Substitutions in a minibinder against an archaeal DUF211 protein

The target is a DUF211 domain-containing protein from Archaea.

Target sequence: MAKGLIRIVLDILKPHEPTLPYFAKFLSEVNGVEGVNITLMEIDKETENIKVTMQGNDLNFEEISNAIEQYGGSIHSVDEVVAGKTMVEEVTTPQD

Starting binder sequence: DNFRFYLLDGNLVFLVDWDARDGKLIVNFRDADGNEVELGRIVGVTQEELAAFLEMLASVESPEEAVESIARFIEAVRRRLRRQ

The predicted pose of the binder on its target:
Amino acid sequence: MAKGLIRIVLDILKPHEPTLPYFAKFLSEVNGVEGVNITLMEIDKETENIKVTMQGNDLNFEEISNAIEQYGGSIHSVDEVVAGKTMVEEVTTPQD
Amino acid sequence: DNFRFYLLDGNLVFLVDWDARDGKLIVNFRDADGNEVELGRIVGVTQEELAAFLEMLASVESPEEAVESIARFIEAVRRRLRRQ
Repeated sequence: MAKGLIRIVLDILKPHEPTLPYFAKFLSEVNGVEGVNITLMEIDKETENIKVTMQGNDLNFEEISNAIEQYGGSIHSVDEVVAGKTMVEEVTTPQD
Repeated sequence: DNFRFYLLDGNLVFLVDWDARDGKLIVNFRDADGNEVELGRIVGVTQEELAAFLEMLASVESPEEAVESIARFIEAVRRRLRRQ
């Protein structure tokens, strides 16, 4: 089974609407997404800064970024990516 | 140069930082001892280039391929920047 990107952590600035539960629901509908966790980091008068953790299989950053931008969000940073690939189990030794 | 990659449940782990303000991309991996080791950094990476970069990471089949592909990506961005 292809694995691709399995976890992406984003720092996003968005307007107050849609609310976080609705935003999470929209993001969960992106192909490959199995879980969305949102942490509110900072609230300003017009916007809020959120940390979004997305997990799944074969996550597509372009699709995710398009979904975010559709609802007025902008990606301020990518903080973590995990690529899922079964490695050949020969990571042996040595530092030399 | 003789780094061992840490595999989280059989998956390669990269720590990718990208900032939209200046396009600063920093890529680290976690070695077998838990240390972050920087693989590369560059300023001026566009969001479109980041998308392509992440797609490339999704397709690598070995730690060695990942290191080589990251280096190639950084050089390609450097080449574009020199032409501007």

Nothing here has been assayed; all structures and effects on binding are a model's predictions.

The first variant, L12D/A58L, takes the starting binder as its reference. Binder loop residue L12 shares a backbone hydrogen bond with target A83 and rests against target M87, while A58, in the binder's first helix, lies against target G4 and L5. The variant comes out behind in the prediction and is dropped. It cannot be placed reliably on the target. A charge in place of a nonpolar contact, or crowding by the larger leucine, could each be responsible.

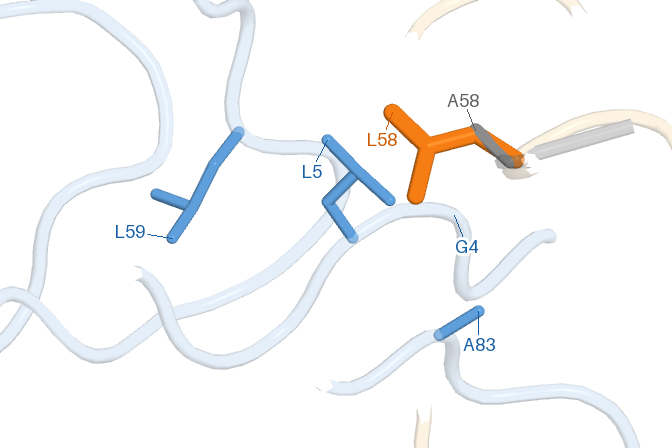
A58L laid onto the reference pose near target G4, L5, L59 and A83, with the old side chain gray, the new one orange and target residues blue. Here and below, any dashes link polar atoms that lie close in one sampled model; the description keeps to bonds found in a majority of the models.

In N11V/F14I/N35R/A58G, binder N11 initially touches target I6 and G84 and hydrogen-bonds to the backbone of target K85. F14, in the binder's first strand, pairs with the backbone of target V81; binder N35 has no lasting contact, and A58 meets target G4 and L5. The prediction puts this variant ahead, and it becomes the reference. Binder I14 now pairs with target A83, binder V16 pairs with target V81, and binder L50 reaches target V78. Binder V11 and G58 only graze the target, and L7 and L12 lose their earlier contacts. The altered strand pairing may outweigh these losses, although no single substitution can be credited.

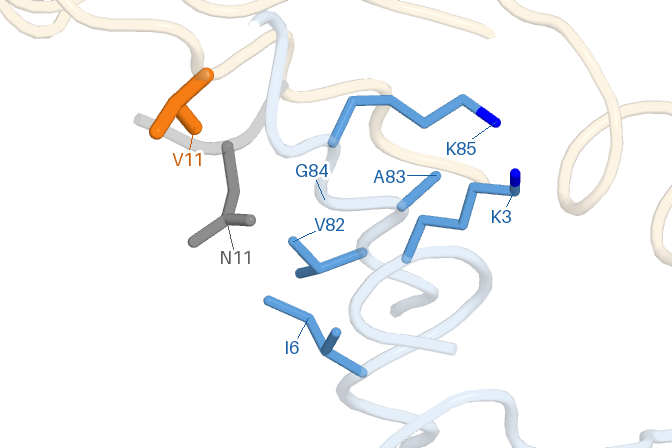
N11V beside target I6, G84 and K85.

V16T/D19Y/L50M/L54K alters both the first strand and the first helix. On the strand, V16 lies against target V81 and D19 brushes target H76 and S77. On the helix, L50 and L54 share target F61 and touch target V78 and V81, respectively. This variant falls far behind in the prediction. No dependable complex emerges, plausibly because lysine and threonine bring a charge and a hydroxyl to a hydrophobic surface that offers them no partners.

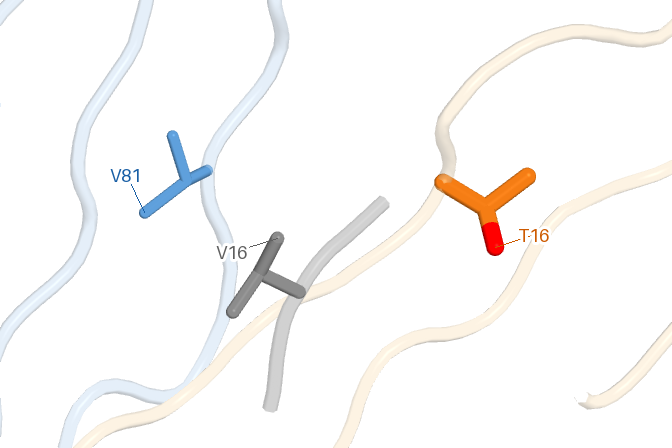
V16T laid onto the reference pose beside target V81.

W18Y/A20E replaces two binder residues held by backbone hydrogen bonds, W18 to target V78 and A20 to target H76. Each also rests against its partner, and the tryptophan touches target S77 too. The pair comes out far behind the reference, with no trustworthy placement. The smaller ring may cover too little of the target's strand, or glutamate may not fit where alanine does. Even backbone pairing can depend on the side chains around it.

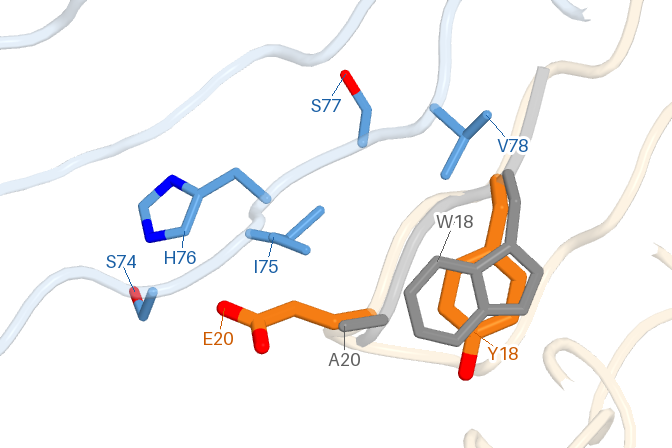
W18Y and A20E along target residues S74 to V78.

In G10W/I14Y/Q47Y, binder G10 starts out grazing target K85, I14 pairs with target A83, and the helical Q47 hydrogen-bonds to target E69. The prediction places the variant behind. The binder shifts: its W10 meets target G84, Y14 pairs with target V81 while leaning on target A83, and Y47 touches target F61 and hydrogen-bonds to target S65. Further contacts appear, but binder L50 leaves target V78. The added aromatic surface apparently does not compensate for the disturbed strand and helix packing.

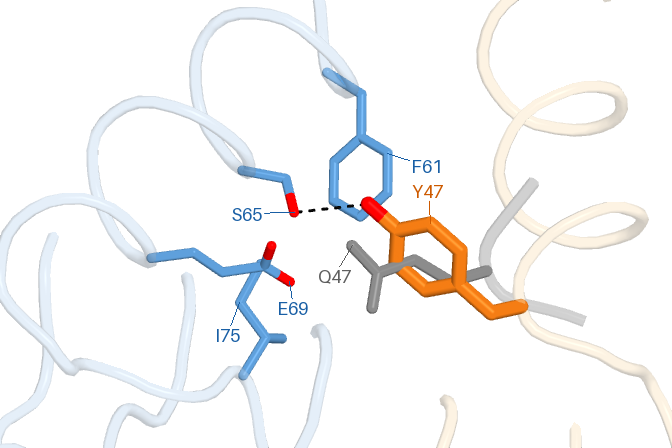
Q47Y among target F61, S65, E69 and I75.

L7D/V16N/Q47R/L50M changes a binder loop residue now free of the target, L7, along with V16 at target V81, Q47 at target E69, and L50 at target F61 and V78. It lands far behind in the prediction. In a shifted pose, binder R47 forms a salt bridge with target E69, but N16 loses the backbone bond to target V81, and neither binder M50 nor A51 holds target F61. A salt bridge seems a poor exchange for strand pairing and hydrophobic cover, and asparagine is generally less suited to a strand than valine.

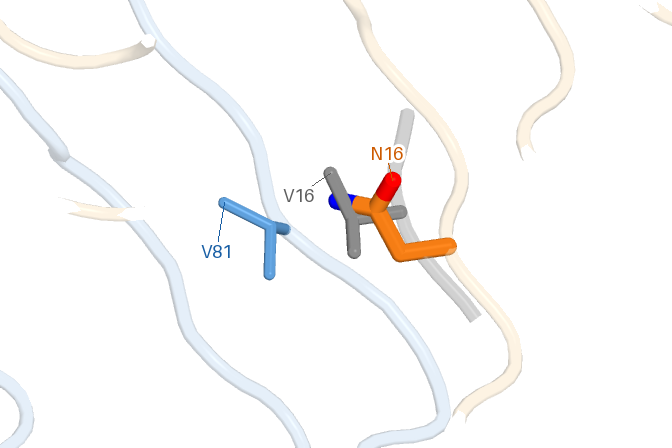
V16N next to target V81.

V11N/D19N/G58A restores two starting residues and neutralizes an aspartate. All three binder positions make only glancing contact in the reference: V11 with target K85, D19 with target H76 and S77, and G58 with target G4 and L5. The variant comes out behind. Binder N11 touches target G84 and hydrogen-bonds to the backbone of target K85 and T86, and binder A58 regains its packing, yet V16 loses its backbone bond to target V81. These peripheral contacts may compete with the more useful strand pairing.

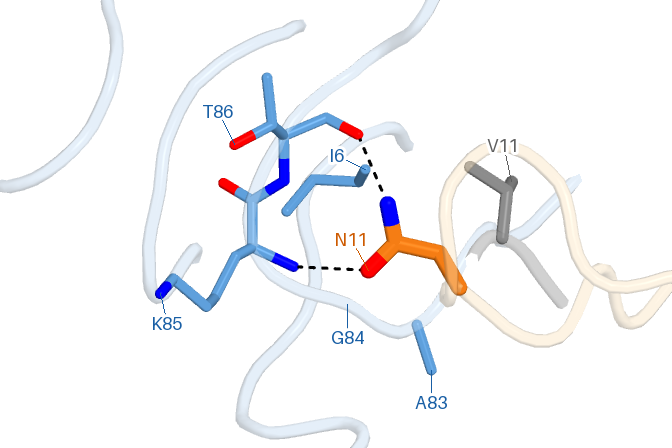
V11N near target G84, K85 and T86.

F3P/L7A/S62T concerns three binder loop residues, none in sustained contact with the target. It comes out ahead in the prediction, and all three substitutions pass into the reference. The new residues make no lasting contact either, and the hydrogen bond from binder Q47 to target E69 disappears. The contacts therefore do not explain the gain; an effect on the binder's own loops is possible.

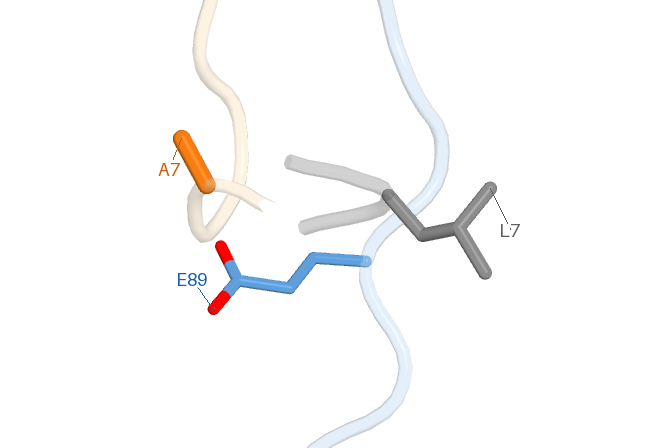
L7A near target E89, with the earlier binder laid onto the new pose.

D9N/L12F/R21M also lies in the binder's loops, where D9 brushes target M1, L12 has a backbone bond to target K85, and R21 skims target H76. The prediction is about level, so the reference stands. Binder N9 makes no stable contact, F12 trades the backbone bond for light contact with target A83 and G84, and M21 still skims target H76. Binder V11 gains contact with target T86. Such exchanges at the rim appear to matter little.

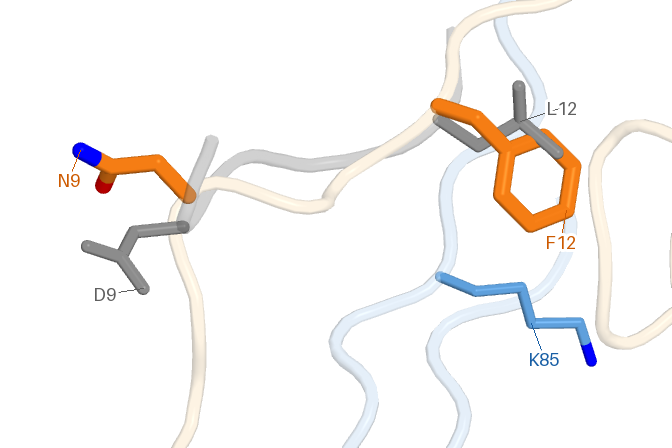
L12F and D9N with target K85, the earlier binder laid onto the new pose.

E48R/E55A/M56A falls within the binder's first helix. E48 and M56 do not engage the target, whereas E55 sits close to the similarly charged target E62. This variant moves ahead in the prediction and is adopted as the reference. None of the new side chains makes a persistent contact. Relief of repulsion between the two glutamates is a reasonable explanation, though E55A is not tested alone.

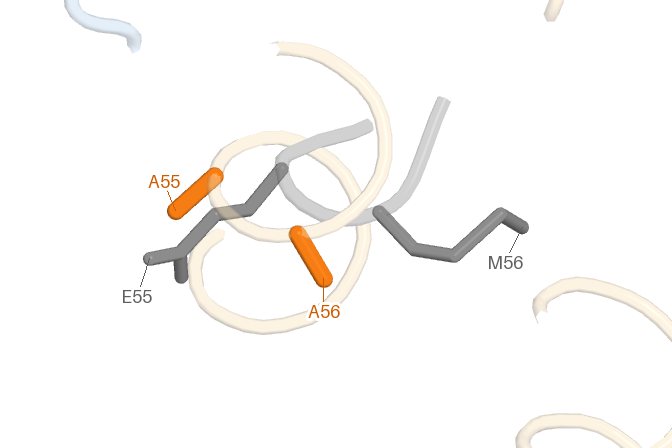
E55A and M56A, with no target residue near enough to draw.

In Y6A/A7L/L8I/G58A, binder Y6 and A7 begin free of the target, L8 rests on target E89, and G58 grazes target G4 and L5. The variant roughly ties with the reference and is not retained. Binder L7 gains target M87 and A58 gains target L5, while I8 lets go of target E89. Binder D17 also ceases to lie near the like charge of target D79. These changes may cancel, or each may be minor.

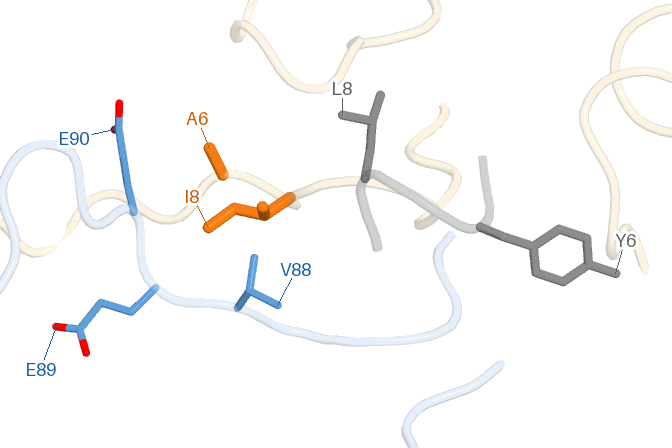
L8I and Y6A near target V88, E89 and E90, with the earlier binder laid onto the new pose.

G10R/F29Y replaces a loop glycine that shares a backbone bond with target M87, and a residue of the binder's second strand that has no regular target contact. It comes out neither ahead nor behind, leaving the reference unchanged. Binder R10 loses that bond and merely brushes target K85, while Y29 stays uninvolved, which suggests that this loop bond is dispensable.

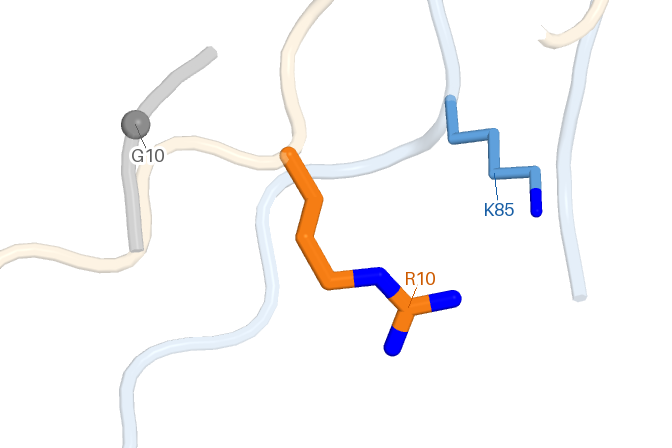
G10R beside target K85, with the earlier binder laid onto the new pose.

In F5Y/L12F/L54H, binder F5 has no stable partner, L12 bonds to the backbone of target K85, and L54 lies against target F61 and V81. The prediction leaves this variant far behind, without a reliable pose. Because L12F also occurs in a variant that comes out level, suspicion falls mainly on L54H. Like the earlier lysine, histidine puts polar atoms against a nonpolar patch.

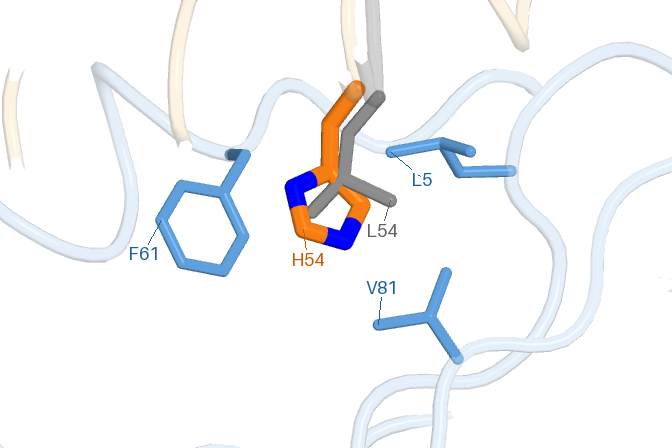
L54H among target L5, F61 and V81.

D31P/I70T changes a binder loop and the second helix, at positions with no sustained target contact. The variant comes out ahead and takes over as the reference. The pose shifts, although neither new residue engages the target. Proline might stiffen the loop, but the contacts offer no explanation.

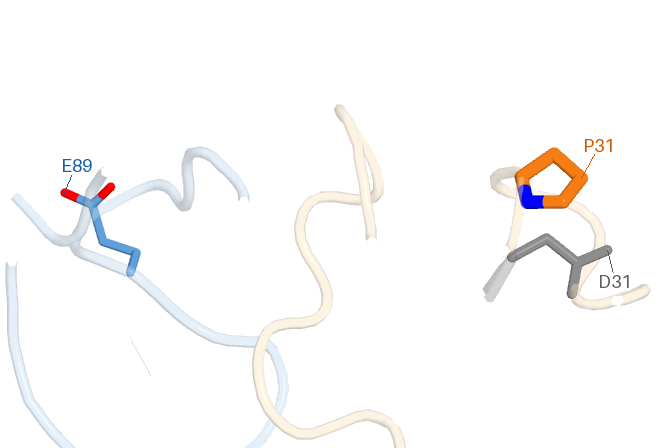
D31P shown with target E89.

In L12S/V13F/L50Y, binder L12 and V13 lightly touch the target stretch from V82 to K85, while L50 sits against target F61 and V78. The variant trails far behind in the prediction. It has no credible pose to inspect, but a bulky, hydroxyl-bearing tyrosine may be unable to occupy the leucine's space. The other two substitutions could also contribute.

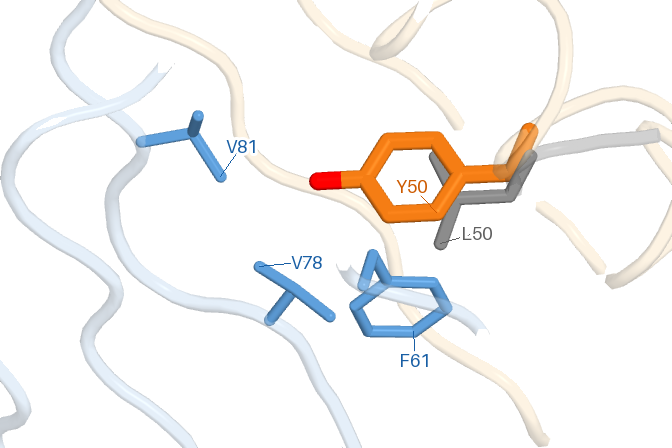
L50Y among target F61, V78 and V81.

R4Q/D17Y/L50N replaces binder R4, which has no lasting contact, D17, which lies near the like charge of target D79, and L50 on target F61 and V78. It comes out far behind and is discarded. Binder Y17 rests against target D79 without the charge conflict, but N50 scarcely reaches the leucine's two partners. The lost hydrophobic packing probably outweighs any electrostatic relief.

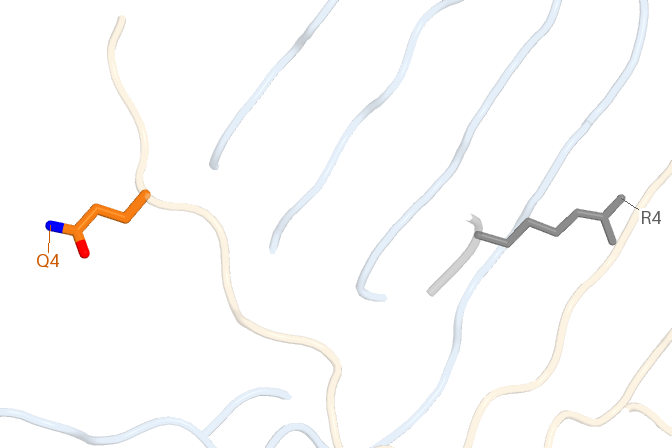
R4Q with the earlier binder laid onto the new pose and no target residue near enough to draw.

The best design overall is thus the reference established by D31P/I70T, which also carries N11V/F14I/N35R/A58G, F3P/L7A/S62T and E48R/E55A/M56A. It comes out far ahead of the starting binder in the prediction, and its interface is modelled with confidence.

Final binder sequence: DNPRFYALDGVLVILVDWDARDGKLIVNFRPADGREVELGRIVGVTQRELAAFLAALGSVETPEEAVESTARFIEAVRRRLRRQ

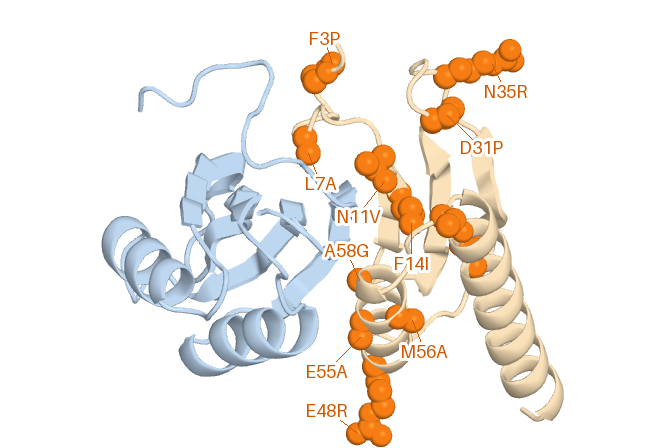
The final complex, with the target pale blue, the binder pale orange and side chains that differ from the start as orange spheres.

Against this target, the predictions favor a binder that pairs with the strand running from target H76 to A83. Binder I14 bonds to the backbone of target A83, V16 to that of target E80 and V81, W18 to target V78, and A20 to target H76, while binder L15 rests on target E80. The preferred side chains are branched and nonpolar at 14 and 16, tryptophan at 18 and small at 20, although all are inferred from combined substitutions. Beside the strand, binder L50, A51 and L54 cover target F61, with the leucines extending to target V78 and V81. At the edges, binder Q47 hydrogen-bonds to target E69, a contact that seems optional, and binder E61 forms a salt bridge with target K85.

The predictions also lean toward a small residue at binder position 58 and no negative charge at 55, near target E62. They disfavor extra loop contacts, aromatic rings or salt bridges that come at the expense of the strand pairing. Above all, they favor keeping binder V16, L50 and L54, since every variant with a polar residue at 16, or with either leucine replaced, comes out far behind.